Scientist: The target is a peptidase S24/S26A/S26B/S26C domain-containing protein from Bacteroidales.

Target sequence: MQCCCYLRFVTIRAGGRSMINRNVPERSINDRDIVGCRIVTSRSHVCWGEVYALATYDGIMIKKIEESDKEGCIKCIPFNNEEGFNPYDVPVNEIYDWALVVGVVSVKAWI

Starting antibody Fv, numbered sequentially along each chain: VH: EVQLQESGPGLVKPSETLSLTCTVSGDSISSYTWNWIRQPPGRALEWMGYIRSGGSTNYSLSLRSRITISRDTSKNQYSLRLSSVTAADTAMYYCALRLHSTGLPGYWGQGTTVTVSS VL: DIVLTQSPSSLSASVGDRVTITCRASESLEFGSVAHLHWFQQKPGKAPKLLIYLASRLLSGVPSRFSGSGSGTDFTLTISSLQPEDFATYYCQQAFGERSTFGQGTKLEIK

Colleague: All the structures and binding effects we discuss are computed, not measured.

Scientist: What does light-chain R99F do?

Colleague: It is predicted to be tolerated, with no real change. The arginine in CDR-L3 forms a salt bridge with target D31, while phenylalanine finds no lasting partner. That bridge appears dispensable, and the starting design remains the baseline.

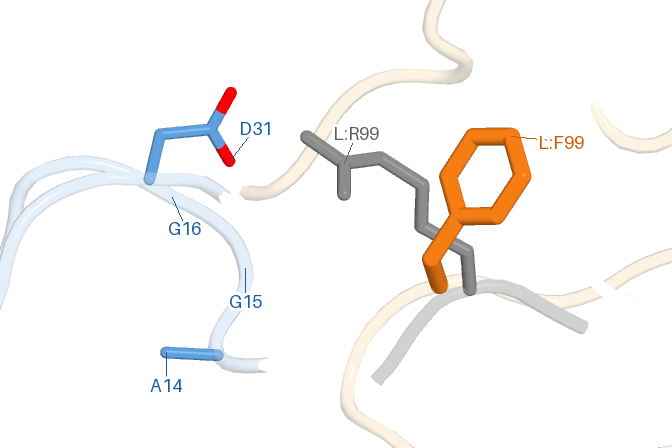
Light-chain R99F near target A14, G15, G16 and D31, with the old side chain gray, the new one orange and the target blue. In every panel, a dashed line is a polar contact in that particular model; only those that persist from model to model count as bonds in the text.

Scientist: How about heavy-chain S56R with light-chain Y53R and L54F?

Colleague: That candidate is far inferior by the score. The original residues lie against target F85, Y57 and Y96, respectively. Arginines may suit those aromatic surfaces poorly, but the variant has no reliable predicted placement, so the cause is uncertain.

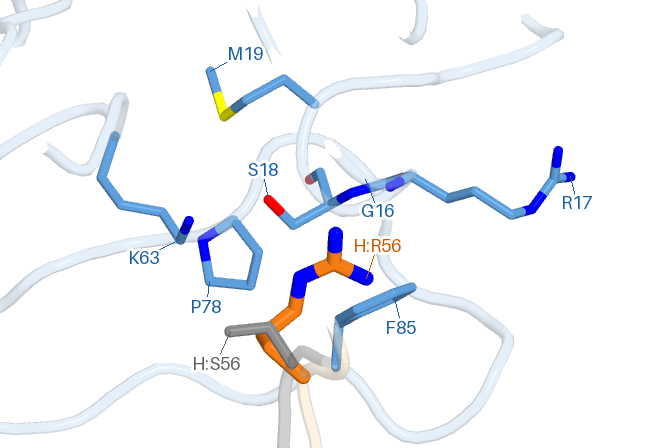
Heavy-chain S56R near target S18, K63 and F85, with the variant laid onto the earlier pose.

Scientist: And light-chain L54F with heavy-chain S31R?

Colleague: The pair is predicted to be advantageous and becomes the baseline. In CDR-L2, leucine reaches target Y96, whereas phenylalanine spans both Y57 and Y96. Neither residue at heavy-chain 31 holds a contact. The broader aromatic packing is a plausible explanation, though neither substitution is tested alone.

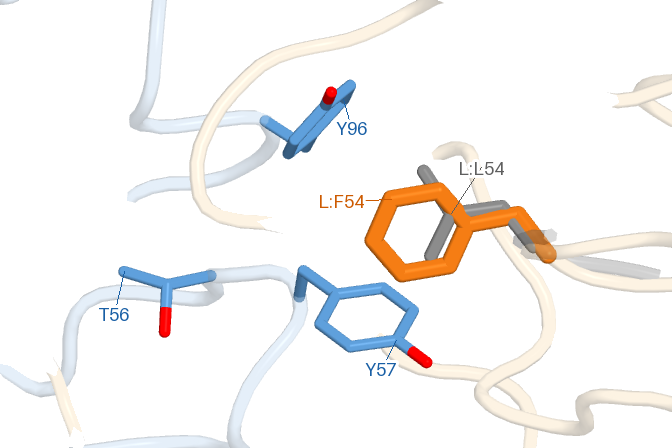
Light-chain L54F beside target T56, Y57 and Y96.

Scientist: What comes of light-chain G32L?

Colleague: It is level by the score, so the baseline stays. This CDR-L1 glycine only grazes the target, while leucine rests against target V10, I39 and D97. However, the antibody shifts, and neighboring light-chain F31 loses target D97 and A99. The gains and losses may cancel.

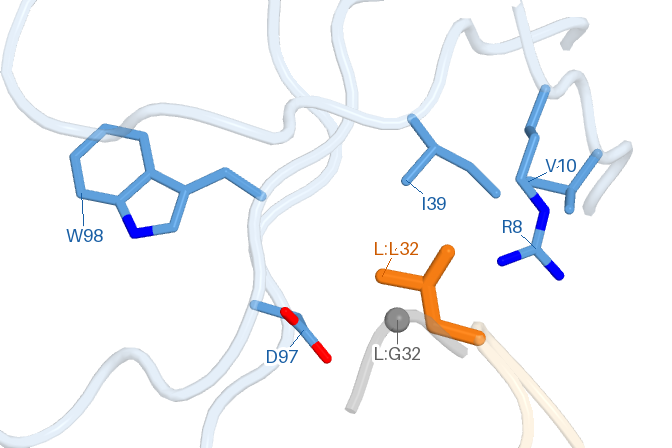
Light-chain G32L among target R8, V10, I39 and D97.

Scientist: Suppose we combine heavy-chain G55R, N58D and L99F?

Colleague: They are predicted to be tolerated, without benefit, and are not kept. Position 55 stays peripheral. Aspartate at 58 gives up asparagine's hydrogen bond to the target G16 backbone, and phenylalanine at 99 meets target Y57 just as leucine does.

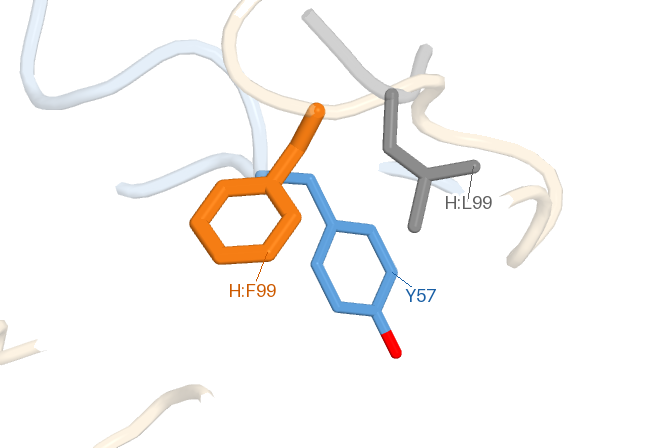
Heavy-chain L99F beside target Y57.

Scientist: What about light-chain F96A?

Colleague: It is superior by the score and becomes the baseline. The CDR-L3 phenylalanine sits against target I12 and I60, with a backbone hydrogen bond to I60; alanine hardly reaches either. Yet light-chain E98 now engages target I62 and the G15 backbone, and heavy-chain R31 gains a salt bridge with target E94. Removing the ring may let the loop settle more favorably.

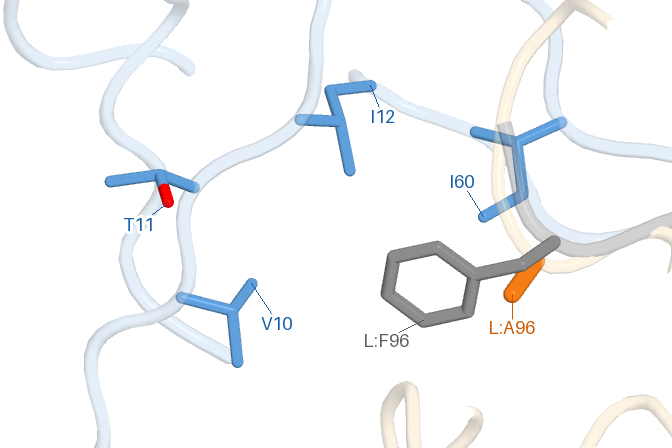
Light-chain F96A near target V10, I12 and I60.

Scientist: How do heavy-chain R52F and T57L fare?

Colleague: Together they are predicted to be damaging, so the baseline stands. In CDR-H2, phenylalanine lies against target M61 and Y88, but cannot supply arginine's hydrogen bond to the target I60 backbone. Position 57 remains marginal, and the salt bridge to target E94 disappears. Those polar losses may outweigh the added packing.

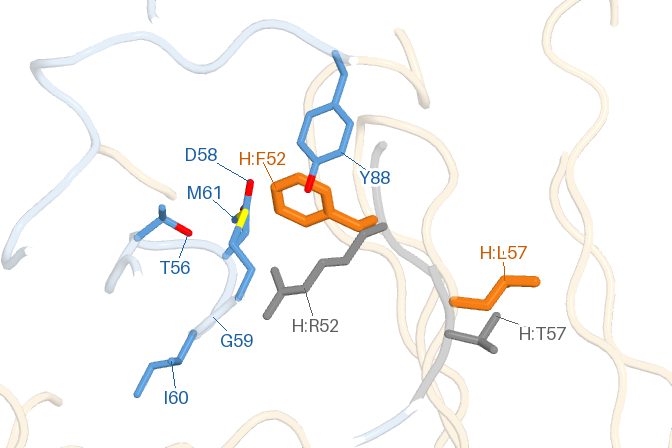
Heavy-chain R52F and T57L, with target I60, M61 and Y88.

Scientist: And heavy-chain Y32F and R98L with light-chain R99F?

Colleague: This candidate is far superior by the score, and all three enter the baseline. Light-chain F99 trades the salt bridge with target D31 for packing along target R13, A14, G15 and R32. Heavy-chain F32 just brushes target D58. Heavy-chain L98 drops arginine's bond to that residue's backbone, while heavy-chain T33 gains a hydrogen bond to the same aspartate. Since light-chain R99F alone was neutral earlier, any benefit from it seems to depend on its surroundings.

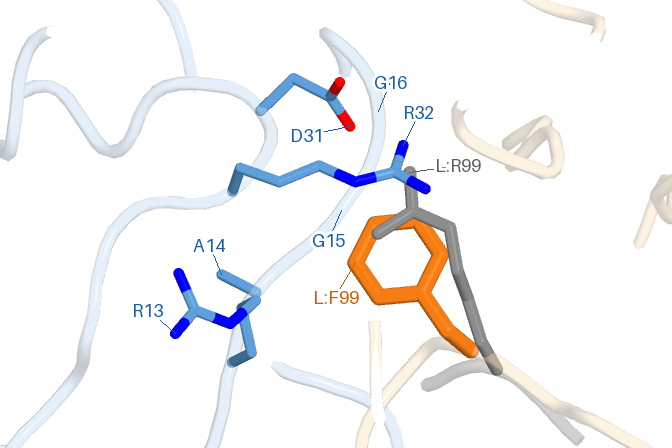
Light-chain R99F beside target R13, A14, G15, D31 and R32.

Scientist: What happens with heavy-chain S101W plus light-chain G32I and G97N?

Colleague: They are predicted to be severely damaging. Tryptophan in CDR-H3 covers target Y57, N93 and E94, which serine scarcely reaches. Isoleucine replaces a backbone bond to target R8 with packing, and asparagine makes only glancing contact. The antibody moves, losing the E94 salt bridge and bonds to the target at D58 and I60. The extra bulk may displace it.

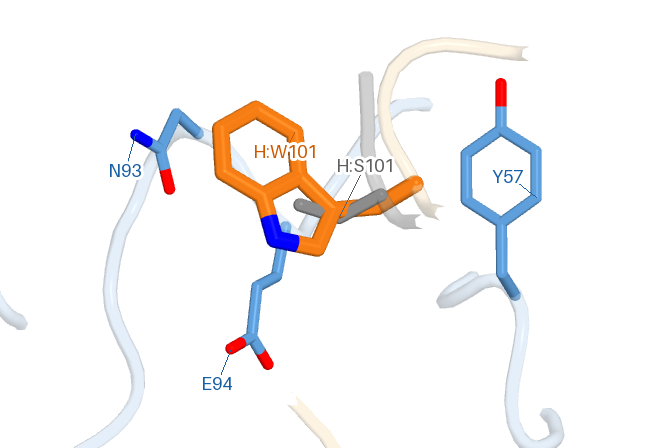
Heavy-chain S101W near target Y57, N93 and E94, with the old binder laid onto the new pose.

Scientist: Take heavy-chain F32W with light-chain R57K and F99V.

Colleague: The score is essentially unchanged, as is the baseline. Tryptophan makes fuller contact with target D58, while lysine loses a faint touch on target Y57. Valine keeps target R13 and R32 but releases A14 and G15, suggesting that a ring is not essential at light-chain 99.

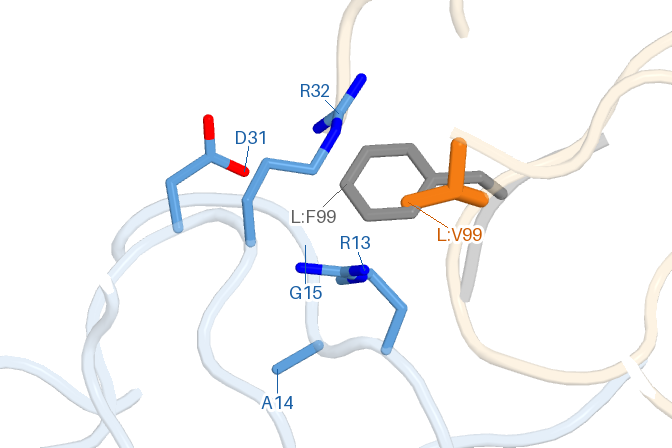
Light-chain F99V near target R13, A14, G15 and R32.

Scientist: What of heavy-chain R31S with light-chain H36S and F54L?

Colleague: The combination is greatly inferior by the score. Heavy-chain S31 loses arginine's contacts with target P91 and E94, light-chain S36 leaves target I60, and light-chain L54 keeps target Y96 but not Y57. The pose shifts too. With several supports removed together, none can take the blame alone.

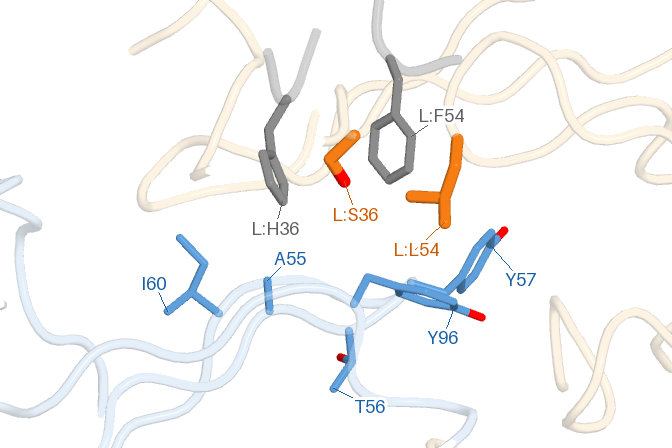
Light-chain H36S and F54L near target Y57, I60 and Y96.

Scientist: And light-chain G32A?

Colleague: It is predicted to be tolerated, with no advantage, and is not adopted. Alanine preserves the backbone bond to target R8 and adds contact with target I39 and D97. As with leucine, extra packing here seems to buy little.

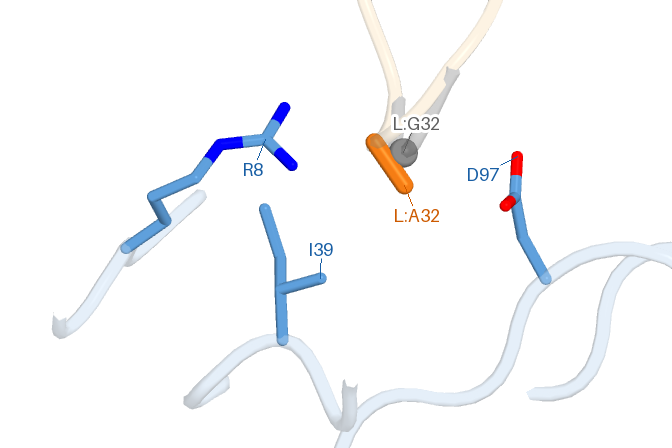
Light-chain G32A beside target R8, I39 and D97.

Scientist: How about heavy-chain Y59S with light-chain A95M and E98D?

Colleague: The predicted damage is large. Light-chain E98 hydrogen-bonds to the target backbone at R13, G15 and I62 and lies against A14, M61 and I62. Aspartate, one carbon shorter, merely rests on G15. Serine loses tyrosine's backbone bond to target R32, while methionine adds contact with target D58 and G59. Glutamate's reach probably matters, although it is not isolated here.

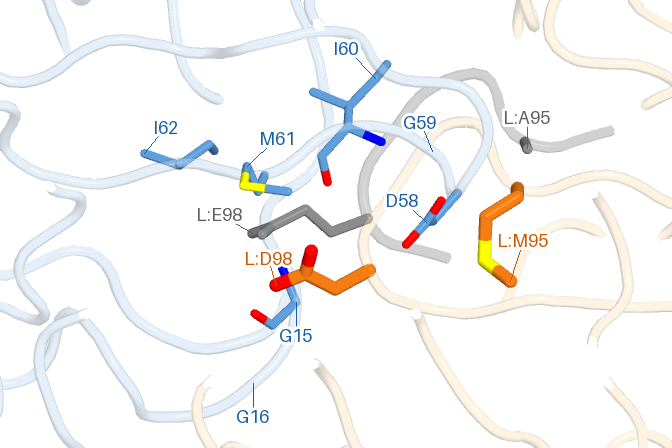
Light-chain E98D and A95M near target G15, D58, G59 and I62.

Scientist: What do heavy-chain R52Y and light-chain F31Y give?

Colleague: A tie by the score, leaving the baseline in place. Heavy-chain Y52 exchanges the bond to target I60 for one to K63 and lies against M61 and Y88; its hydroxyl may offer compensation that phenylalanine could not. Light-chain Y31 retains the largely hydrophobic site around target V10, I12, A53 and I60, adding a bond to the A53 backbone.

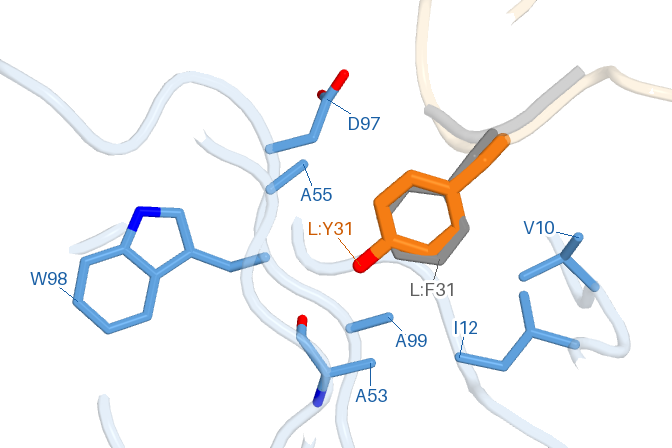
Light-chain F31Y among target V10, I12, A53, A55 and A99.

Scientist: And heavy-chain S101I with light-chain G97K?

Colleague: That pair is predicted to be strongly damaging. Where serine and glycine only skim the target, isoleucine presses on target E94 and lysine bonds to the target R13 backbone. But the antibody shifts, losing the E94 salt bridge and bonds to target D58 and I60. Crowding at either position could be responsible.

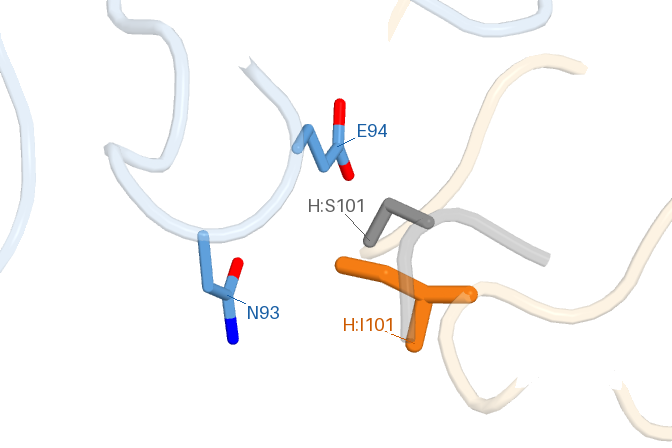
Heavy-chain S101I near target N93 and E94, with the old binder laid onto the new pose.

Scientist: Consider heavy-chain F32Y, G54N and G103L.

Colleague: By the score, this candidate is markedly inferior. Asparagine meets target Y88 but loses glycine's backbone pairing with target N86. Tyrosine and leucine give up faint contacts with target D58 and Y57, and the E94 salt bridge goes. Disturbing the CDR-H2 backbone may account for part of the decline.

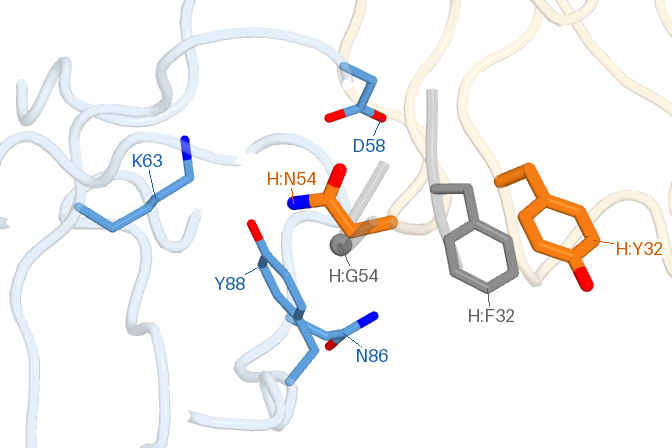
Heavy-chain G54N and F32Y near target D58, N86 and Y88.

Scientist: What about light-chain Y53S and G97L?

Colleague: They are predicted to be very damaging. Serine removes a framework ring from target Y57. Leucine fits against target I12 and R13, but nearby light-chain F99 loses target A14 and G15. Every candidate replacing light-chain G97 fares badly, suggesting a need for glycine, though each carries other substitutions.

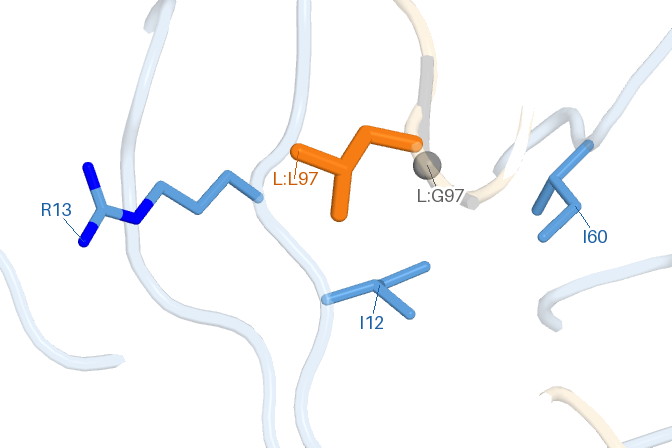
Light-chain G97L beside target I12, R13 and I60.

Scientist: And heavy-chain G54H?

Colleague: It is inferior by the score. Histidine touches and hydrogen-bonds to target Y88, but the backbone pairing with target N86 is lost, as with asparagine. Heavy-chain S53 also loses Y88, and the E94 salt bridge breaks. Glycine probably permits a close approach that larger residues obstruct.

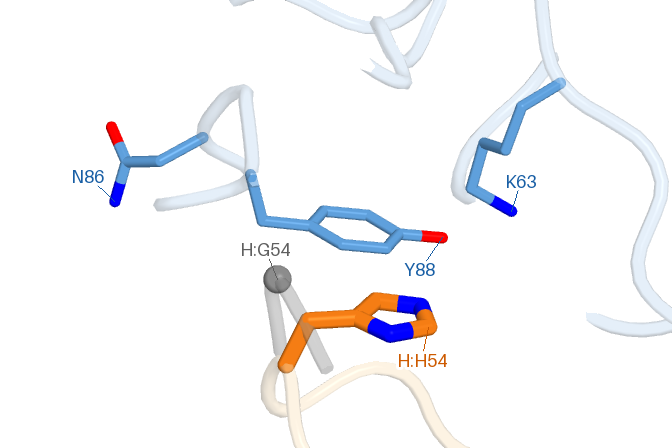
Heavy-chain G54H near target K63, N86 and Y88.

Scientist: Which design comes out best overall?

Colleague: The one carrying heavy-chain S31R, Y32F and R98L with light-chain L54F, F96A and R99F. It is far superior to the start by the score, with a confidently predicted interface.

Its sequence is: VH: EVQLQESGPGLVKPSETLSLTCTVSGDSISRFTWNWIRQPPGRALEWMGYIRSGGSTNYSLSLRSRITISRDTSKNQYSLRLSSVTAADTAMYYCALLLHSTGLPGYWGQGTTVTVSS VL: DIVLTQSPSSLSASVGDRVTITCRASESLEFGSVAHLHWFQQKPGKAPKLLIYFASRLLSGVPSRFSGSGSGTDFTLTISSLQPEDFATYYCQQAAGEFSTFGQGTKLEIK

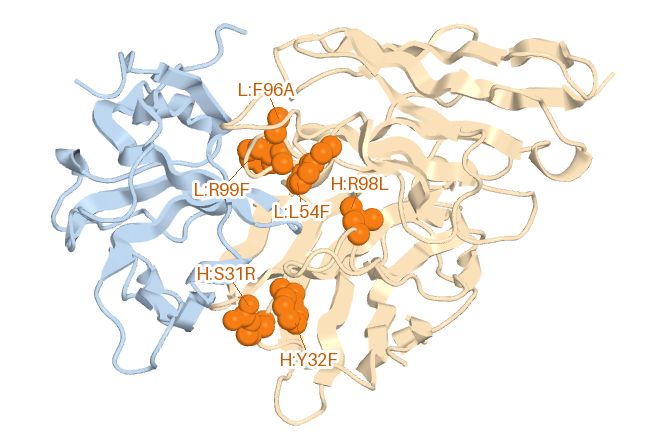
The final complex, with the target pale blue, the binder pale orange and side chains differing from the start as orange spheres.

Scientist: So what does this target want from a binder?

Colleague: The predictions favor aromatic residues at light-chain 31, in the site around target V10, I12 and I60, and at light-chain 53 and 54, against target Y57 and Y96. In the final setting, light-chain 99 suits a nonpolar residue along target R13 and R32.

The favored polar contacts are light-chain E98 reaching the target backbone, heavy-chain R31 pairing with target E94, heavy-chain T33 bonding to target D58, and a hydrogen-bond donor at heavy-chain 52. Several of these preferences rest on combined substitutions.

Small residues matter too: the predictions favor glycine at heavy-chain 54, alanine over phenylalanine at light-chain 96 and, less certainly, glycine at light-chain 97 and serine at heavy-chain 101. They argue against shortening light-chain E98, and against adding bulk that wins a local contact while breaking hydrogen bonds and salt bridges elsewhere.